Sequence variants of a nanobody designed against a WhiB family transcriptional regulator

The target is a WhiB family transcriptional regulator with the sequence: MSGNRTGIPQPPMFIAADHRIPFPHTNQPLRCRTEPNLFALEDIHNTGKDPRAREKALVKAKHACSGCPIVNGCLKWALANPDLTRTGVWAATTARDRKQLRKQLVTRLGDDWIGVVAEQDRRHRERQQAARVLPPTIREQALARLERESIPTRPAPYDRWKEPITPQQAASNRHVLQLVASGKAA

The starting nanobody binder, numbered sequentially along its chain, is: EVQLVESGGGLVQPGGSLTLSCAASGSDSFLLQSAWYRQAPGKKRELVAGIDFGDVKLYMDSVKGRFTISRDNAKNSVYLQMNSLRAEDTAVYYCAALFVGSGPDGKLTTYWGQGTLVTVSS

Modelled complex:
């Protein structure tokens, strides 16, 4: 079943990234590229004798991610590529955090949640392109909001995606969907 | 663009030691995974040791306890310390590295070095 042993395969250790979720691009400098050891929890862990230093480094790495211009894309990529991100701080999340987030994604979106997210990303890009020409319809806005609410796209420490949708938010979403279903909600 | 340069190969007696180095150039790329492979004459290329971003290490059984892989993330460099060398360790050793943000369209790209020859004479 593994096709990786035919043709010109990658070596067994190197697991190809899921190309449906590309790693986000930025021209801005990133703390993880200039201070990579801060984000490598295993290196800090291996010093072993100073758990306070490990905790301080973890908090510092998570804080650095809160201002990162690609944090949402970084989180999506790390969630989609568990074998490439088994350790380390990615988008202010630990491996334990990402394991829990993947469980939530499977619960909300099913076993092929990567395919769902990739399709949502494609639709989002199409809506952004169309919005440069015409304003989005109420239906398009409602669908975009619902898609954002189903995906944990913001990491700790202030990740409101981990909070349940309030009854007021749910009622607001239902109201917008009712307008969209009527076809006359302009 | 990332380029990998191996060094440290050479001729050594059985039981001796060598340190292989793999230095990446290409600026701001983030080293995600690195590995050392080797290819002996007439044999297929095989994984020797690997190391990921979090310093988790993997070794093939025949080198475990004798070889140590390490990395210096600030220098984008990977090392293979080879101790207790044997004749069967004779091969061309290749560095491979996977970098974040170095490929087109945000894709990850694996780079290979040119290889460095290790000869263990008996």
């Amino acid at each position: 079943m593994s096709g990786n042993r035919t043709g010109i395969p990658q070596p067994p250790m190197f697991i190809a990234a899921d190309h449906r979720i590309p790693f986000p691009h930025t021209n801005q400098p990133l703390r993880c590229r200039t201070e990579p050891n801060l984000f490598a929890l295993e290196d800090i862990h291996n010093t072993g004798k100073d758990p306070r230093a490990r905790e301080k480094a973890l908090v510092k790495a998570k804080h650095a991610c809160s201002g990162c211009p690609i944090v949402n894309g970084c989180l999506k990529w790390a969630l989609a590529n568990p074998d490439l991100t088994r350790t380390g701080v990615w988008a202010a999340t630990t491996a334990r955090d990402r394991k829990q987030l993947r469980k939530q994604l499977v619960t909300r979106l099913g076993d092929d949640w990567i395919g769902v997210v990739a399709e949502q990303d494609r639709r989002h890009r199409e809506r952004q392109q169309a919005a440069r020409v015409l304003p989005p319809t109420i239906r398009e806005q409602a669908l975009a909001r619902l898609e954002r609410e189903s995906i944990p796209t913001r990491p700790a420490p202030y990740d409101r995606w981990k909070e349940p949708i309030t009854p007021q938010q749910a009622a607001s979403n239902r109201h917008v969907l009712q307008l969209v279903a009527s076809g006359k909600a302009a | 663009e990332v380029q990998l340069v191996e060094s440290g190969g050479g001729l050594v007696q059985p039981g001796g030691s060598l340190t292989l180095s793999c230095a990446a150039s290409g600026s701001d790329s983030f080293l995600l995974q690195s590995a050392w492979y080797r290819q002996a004459p007439g044999k297929k290329r095989e994984l020797v040791a690997g190391i990921d971003f979090g310093d988790v290490k993997l070794y093939m059984d025949s080198v475990k306890g004798r070889f140590t892989i390490s990395r210096d993330n600030a220098k984008n460099s990977v090392y293979l310390q080879m101790n207790s060398l044997r004749a069967e360790d004779t091969a061309v050793y290749y560095c491979a590295a996977l970098f974040v943000g170095s490929g087109p369209d945000g894709k990850l790209t694996t780079y290979w070095g040119q290889g460095t020859l290790v000869t263990v004479s008996s």

All structures and binding outcomes described here are computed predictions, and none has been measured.

With G50R in CDR2 and V100I in CDR3, the binder's predicted hold on the target tightens. Binder Gly50 has no steady contact, whereas Arg50 lies against target Phe14 and Ile15. Binder Ile100 keeps the valine's contact with target Phe23 and also reaches Trp90, while framework Tyr37 and Trp112 move from target Pro11 to Met13. Both larger side chains plausibly cover more nonpolar surface, although this variant does not separate their contributions. It becomes the parent sequence, against which changes are judged.

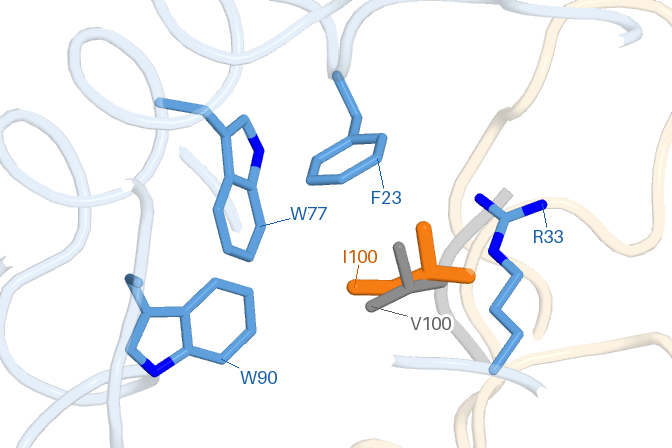
V100I beside target Phe23, Arg33, Trp77 and Trp90, with the old side chain in gray, the new one in orange and target residues in blue. Throughout, dashed lines are the polar contacts of just the one model drawn; some don't hold up in repeat predictions, and the text doesn't count them.

According to the structural model, A97Y and L108I, both in CDR3, decrease binding. Binder Tyr97 only grazes target Phe14, as the alanine does, and Ile108 rests on target Trp77 just as the leucine does. The added aromatic ring gains no packing on the target, but the contacts do not explain the decline. Neither change is kept.

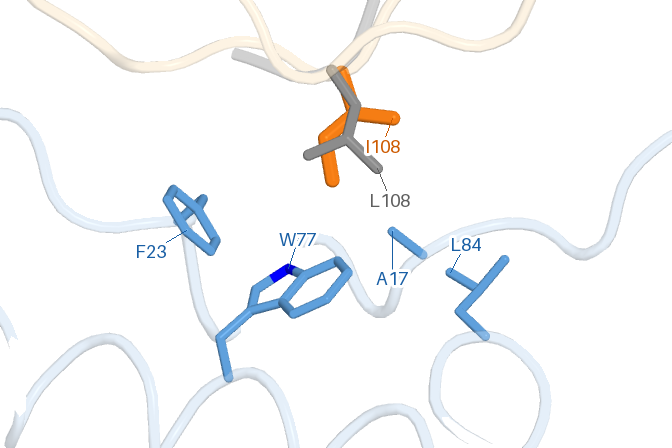
L108I with target Ala17, Phe23, Trp77 and Leu84.

Against the parent sequence, the D52I variant wins on predicted affinity by a wide margin. In CDR2, Asp52 only brushes target Arg86, whereas Ile52 sits against target Leu84. Binder Arg50 also takes over from Tyr37 in hydrogen bonding to the backbone of target Met13. The gain probably reflects replacing a carboxylate, which is costly to shield from water, with a hydrocarbon suited to the neighboring leucine. D52I joins the parent sequence.

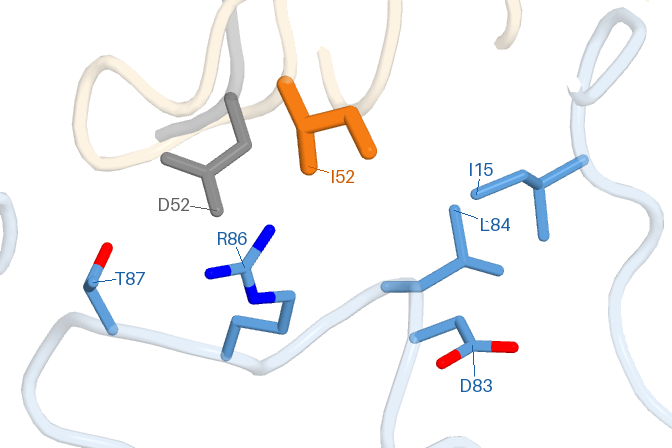
D52I with target Ile15, Asp83, Leu84, Arg86 and Thr87.

If the binder acquires A97I and I100M in CDR3, the complex is predicted to be much less stable. In the parent sequence, Ala97 scarcely meets target Phe14 and Ile100 rests on target Phe23. The variant cannot be placed reliably on the target, so its contacts offer no explanation and neither change can be singled out. Both are discarded.

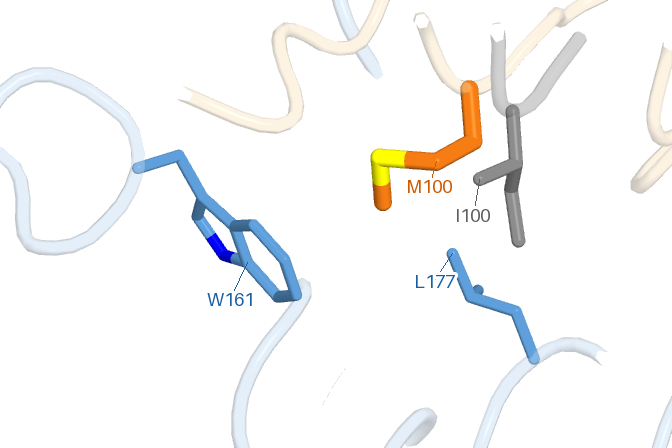
I100M with target Trp161 and Leu177, the parent superimposed on the variant's pose.

With V56G in CDR2 and D105S in CDR3, the binder is expected to bind about as tightly as before. Removing the Val56 side chain reduces packing on target Arg86 to a glancing contact. Binder Asp105 skims target His25, and Ser105 likewise skims His25 and Phe23. Both positions seem peripheral, unless their effects cancel. The parent sequence is retained.

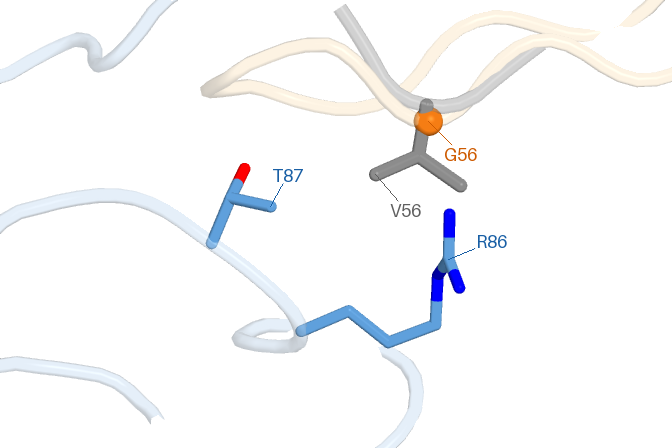
V56G with target Arg86 and Thr87.

With the CDR2 reversion R50G, the modelled hold on the target loosens. Binder Arg50 hydrogen bonds to the backbone of target Met13 and lies along Ile15, and glycine sustains neither contact. This isolated change supports a contribution from arginine itself, probably because its long side chain offers both nonpolar surface and hydrogen bond donors to this target loop. Arg50 stays.

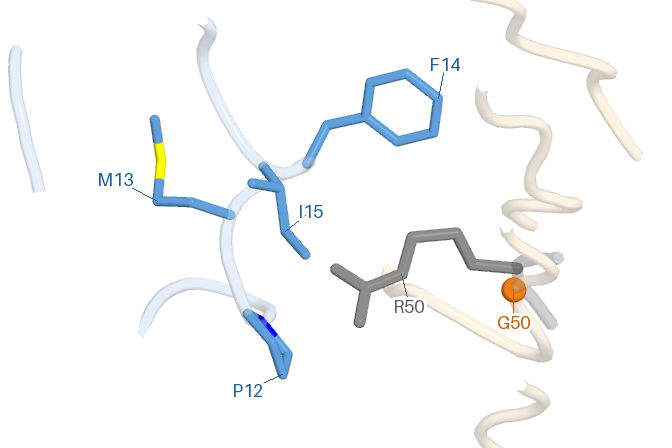
R50G with target Pro12, Met13, Phe14 and Ile15.

In the structural model, Q33M in CDR1 together with G103Q in CDR3 greatly decreases binding. Binder Gln33 nestles among target Phe14, Ile15 and Leu84 and hydrogen bonds to the Ile15 backbone, while the backbone of binder Gly103 bonds to target His25. No dependable binding arrangement emerges for the variant. Methionine lacks glutamine's hydrogen bonding amide, and replacing glycine may restrict the loop, but either explanation is conjecture. The pair is dropped.

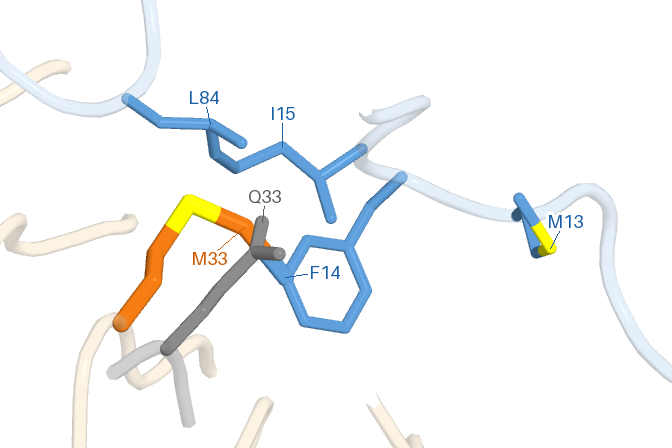
Q33M with target Met13, Phe14, Ile15 and Leu84.

Compared with the parent sequence, the variant carrying A35I and S102Y roughly ties on predicted affinity. In CDR1, Ile35 contacts target Phe14 as the alanine does. In CDR3, Ser102 has no steady partner, whereas Tyr102 leans on target Arg33 and hydrogen bonds to the backbone of target Leu30. These additions bring no clear benefit, perhaps because binder Gln33 loses contact with target Leu84. The changes are not carried forward.

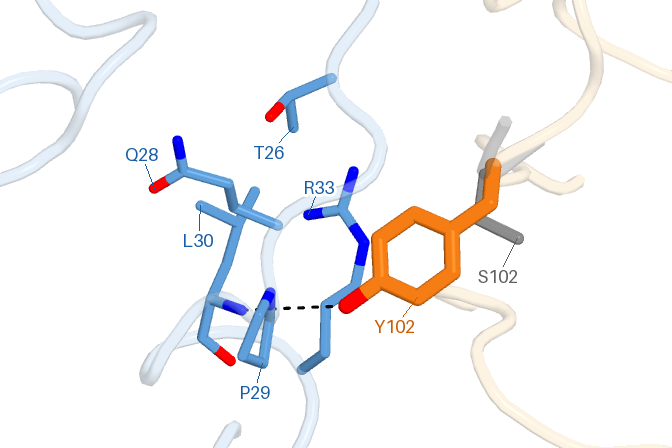
S102Y with target Thr26, Gln28, Pro29, Leu30 and Arg33.

Should the binder acquire L58Y in CDR2 and T110V in CDR3, the complex is expected to be less stable. Binder Leu58 rests against target Pro12, but Tyr58 finds no lasting contact. Binder Val110 preserves the threonine's contact with target Phe14. Lost packing on the proline ring is a plausible cause, although the two changes are not tested separately. The parent sequence stands.

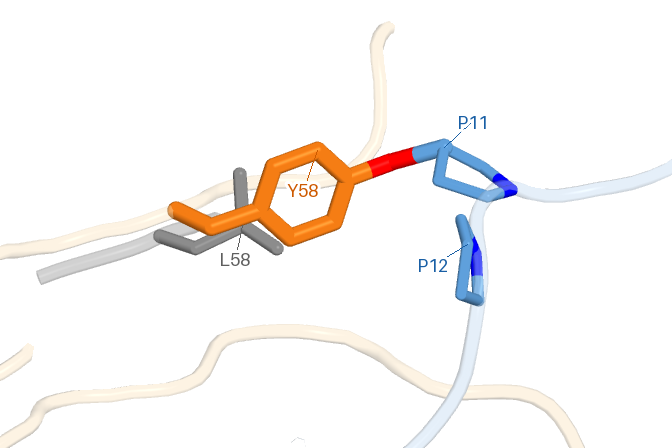
L58Y with target Pro11 and Pro12.

With L98W in CDR3, the binder is expected to bind less tightly. Both leucine and tryptophan contact target Phe14, but the binder shifts. Its Gln33 parts from target Leu84 and its Ala35 from target Phe14, while new contacts form with target Ala17, Trp77 and Trp90. The bulky indole appears to displace a better fitting arrangement, and Leu98 is kept.

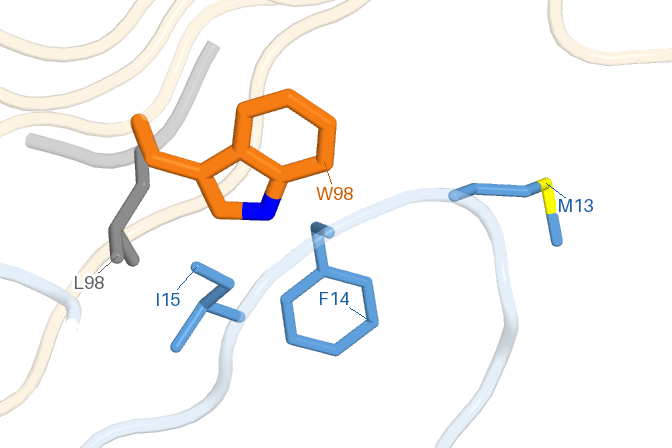
L98W with target Met13, Phe14 and Ile15.

With S34Y in CDR1, the binder's predicted grip loosens sharply. Neither serine nor tyrosine makes more than marginal contact with target Phe14. The losses appear in CDR2, where Phe53 leaves target Pro36 and Gly54 loses its backbone hydrogen bond to target Thr87. A large ring at position 34 may therefore disturb the neighboring binder loop. The change is rejected.

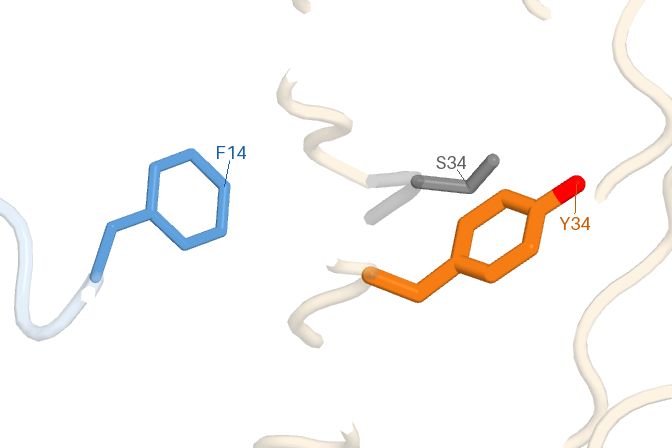
S34Y with target Phe14.

The model indicates that I100Y in CDR3 strongly decreases binding. Binder Ile100 lies against target Phe23, whereas the tyrosine variant has no trustworthy placement from which to read contacts. This nonpolar site may accommodate a compact aliphatic group more readily than a rigid ring with a polar tip. Ile100 remains.

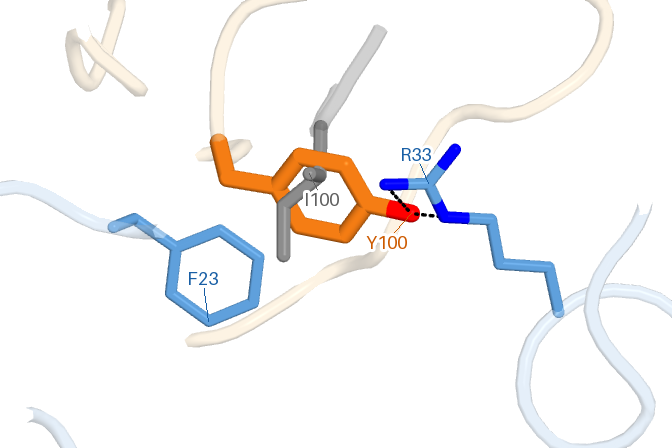
I100Y with target Phe23 and Arg33.

Against the parent sequence, the variant with L98N and I100M in CDR3 loses on computed affinity. Binder Met100 extends the isoleucine's contact with target Phe23 to Trp77 and Trp90, and binder Asn98 still meets target Phe14. Placing a polar amide where leucine met that ring, or ordering a flexible methionine, could outweigh the wider contact. Neither change is adopted.

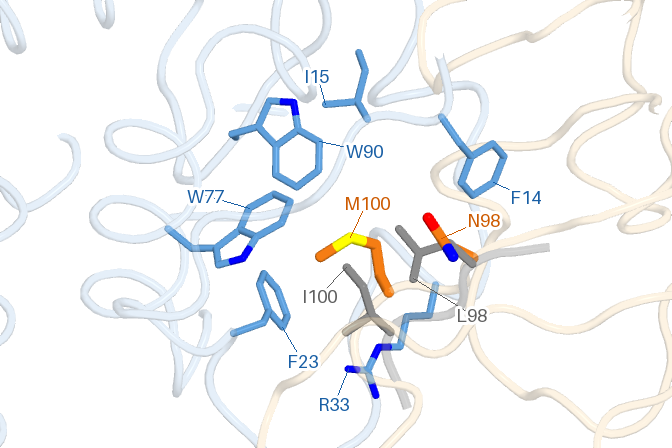
I100M and L98N with target Phe14, Ile15, Phe23, Arg33, Trp77 and Trp90.

Assuming the binder acquires F53A in CDR2, the modelled complex will be far less stable. Binder Phe53 fits against a hydrophobic patch formed by target Pro36, Phe39, Ala40 and Trp90, while Ala53 makes no persistent contact. A methyl group is presumably too small to cover this surface, which marks the phenyl ring as a likely anchor. Phe53 is retained.

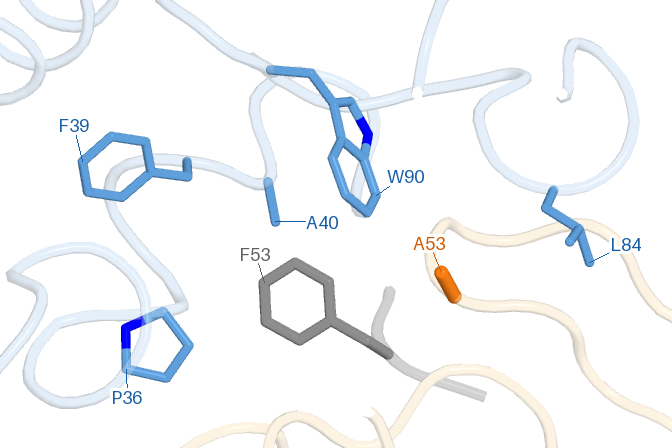
F53A with target Pro36, Phe39, Ala40, Leu84 and Trp90.

With R50A and F53K in CDR2, the binder is expected to bind much less tightly. The changes remove both the arginine that engages target Met13 and Ile15 and the ring that covers the patch around target Phe39. The variant's position on the target is uncertain, but the outcome agrees with the separate losses from R50G and F53A, and charged lysine is probably ill suited to that nonpolar patch. Both changes are set aside.

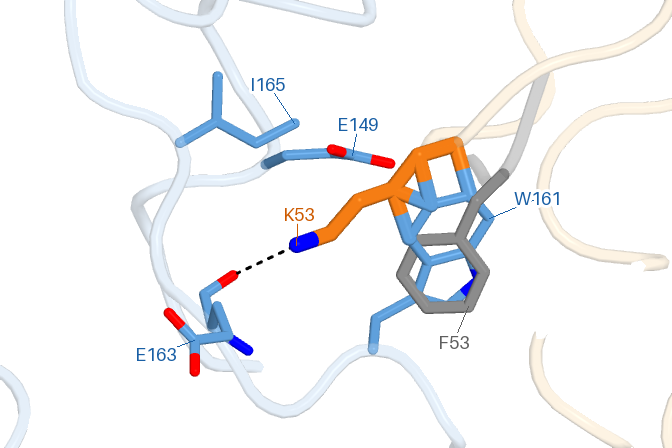
F53K with target Glu149, Trp161, Glu163 and Ile165, the parent superimposed on the variant's pose.

With F30D in CDR1 and D55Y in CDR2, the computed hold on the target weakens greatly. Binder Asp30 forms a salt bridge with target Arg33 in place of the phenylalanine's packing. Binder Asp55 sits near the similarly charged target Glu42, whereas Tyr55 contacts target Cys32, Pro36, Phe39, Ala40 and Trp90. These interactions look favorable individually, but the binder docks differently, with Tyr55 on the patch that Phe53 occupies in the parent. The rearrangement may cost more than it gains, and the variant is not kept.

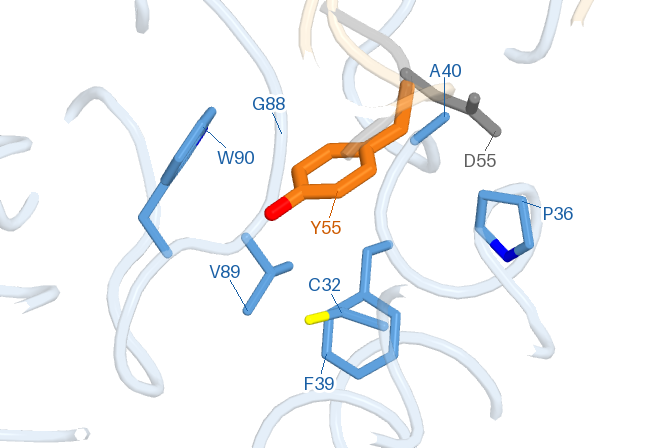
D55Y with target Cys32, Pro36, Phe39, Ala40, Gly88, Val89 and Trp90, the parent superimposed on the variant's pose.

According to the model, I52L in CDR2 and P104G in CDR3 leave binding essentially unaffected. Binder Leu52 contacts target Ile15 instead of Leu84, exchanging one aliphatic partner for another. The backbone at binder position 104 hydrogen bonds to target His25 with either proline or glycine. The conserved chemistry probably accounts for the tie, and the parent sequence is unchanged.

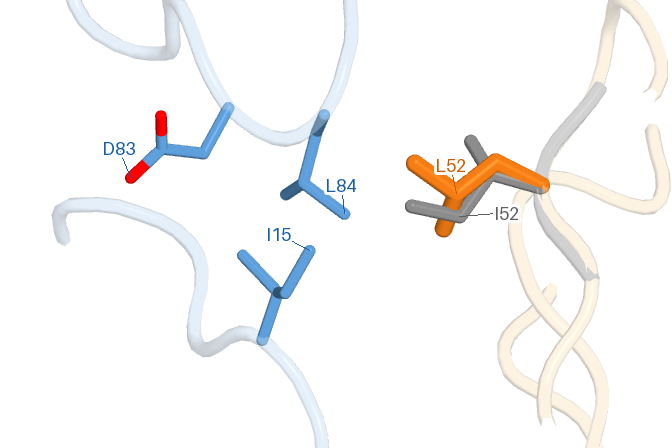
I52L with target Ile15, Asp83 and Leu84, the parent superimposed on the variant's pose.

Relative to the parent sequence, the variant with G103P and L108P in CDR3 wins on predicted affinity. Binder Leu108 contacts target Trp77, while Pro108 also engages Ala17 and Phe23, and binder Ile100 now reaches Trp77 too. Binder Pro103 gives up the glycine's backbone hydrogen bond to target His25 and has no steady partner. Broader nonpolar packing and a stiffer loop may more than repay that loss, though neither proline can be credited alone. Both changes are kept.

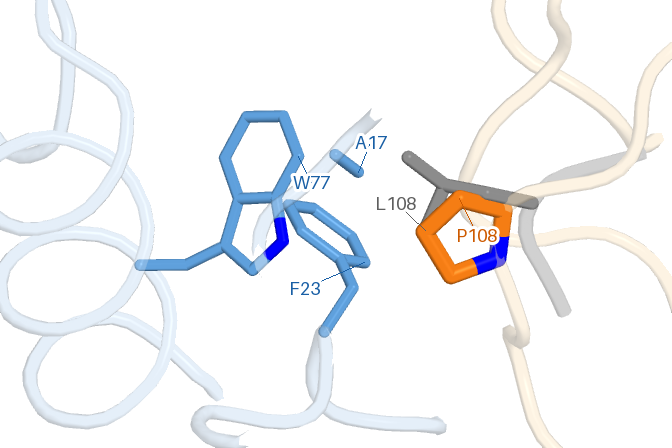
L108P with target Ala17, Phe23 and Trp77.

The best design overall carries G50R, D52I, V100I, G103P and L108P. It has a confidently modelled interface and is predicted to bind far better than the starting nanobody. Its sequence is: EVQLVESGGGLVQPGGSLTLSCAASGSDSFLLQSAWYRQAPGKKRELVARIIFGDVKLYMDSVKGRFTISRDNAKNSVYLQMNSLRAEDTAVYYCAALFIGSPPDGKPTTYWGQGTLVTVSS

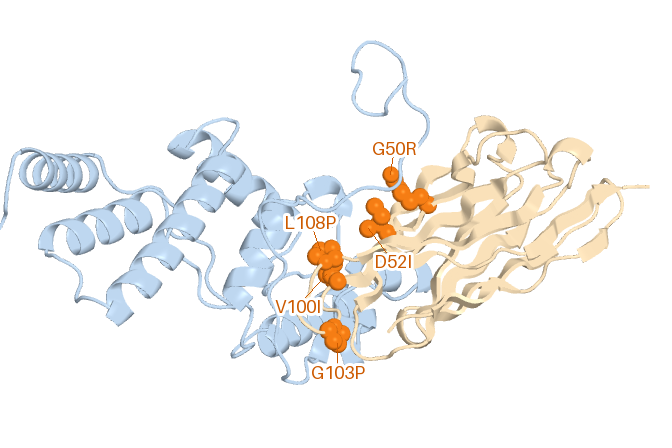
The final complex, with the target in pale blue, the binder in pale orange and side chains that differ from the start as orange spheres.

The predictions favor a binder that covers this target's nonpolar patches with closely fitting side chains and hydrogen bonds to its loops. The clearest evidence is in CDR2: an aromatic Phe53 against target Pro36, Phe39 and Ala40, an aliphatic isoleucine or leucine at position 52 near target Leu84 and Ile15, and Arg50 reaching the backbone of target Met13. In CDR3, they favor Leu98 on target Phe14 and Ile100 among target Phe23, Trp77 and Trp90, together with the pair of Pro103 and Pro108. In CDR1, Leu32 covers target Trp77, Leu84 and Trp90, and Gln33 bonds to the backbone of target Ile15, although neither contribution is isolated.

The predictions disfavor large aromatic residues at binder positions 34, 98 and 100, aspartate at 52, and truncation of Arg50 or Phe53. Extra contacts, even a salt bridge, do not by themselves improve predicted binding, particularly when they come with a shift in how the binder sits on the target.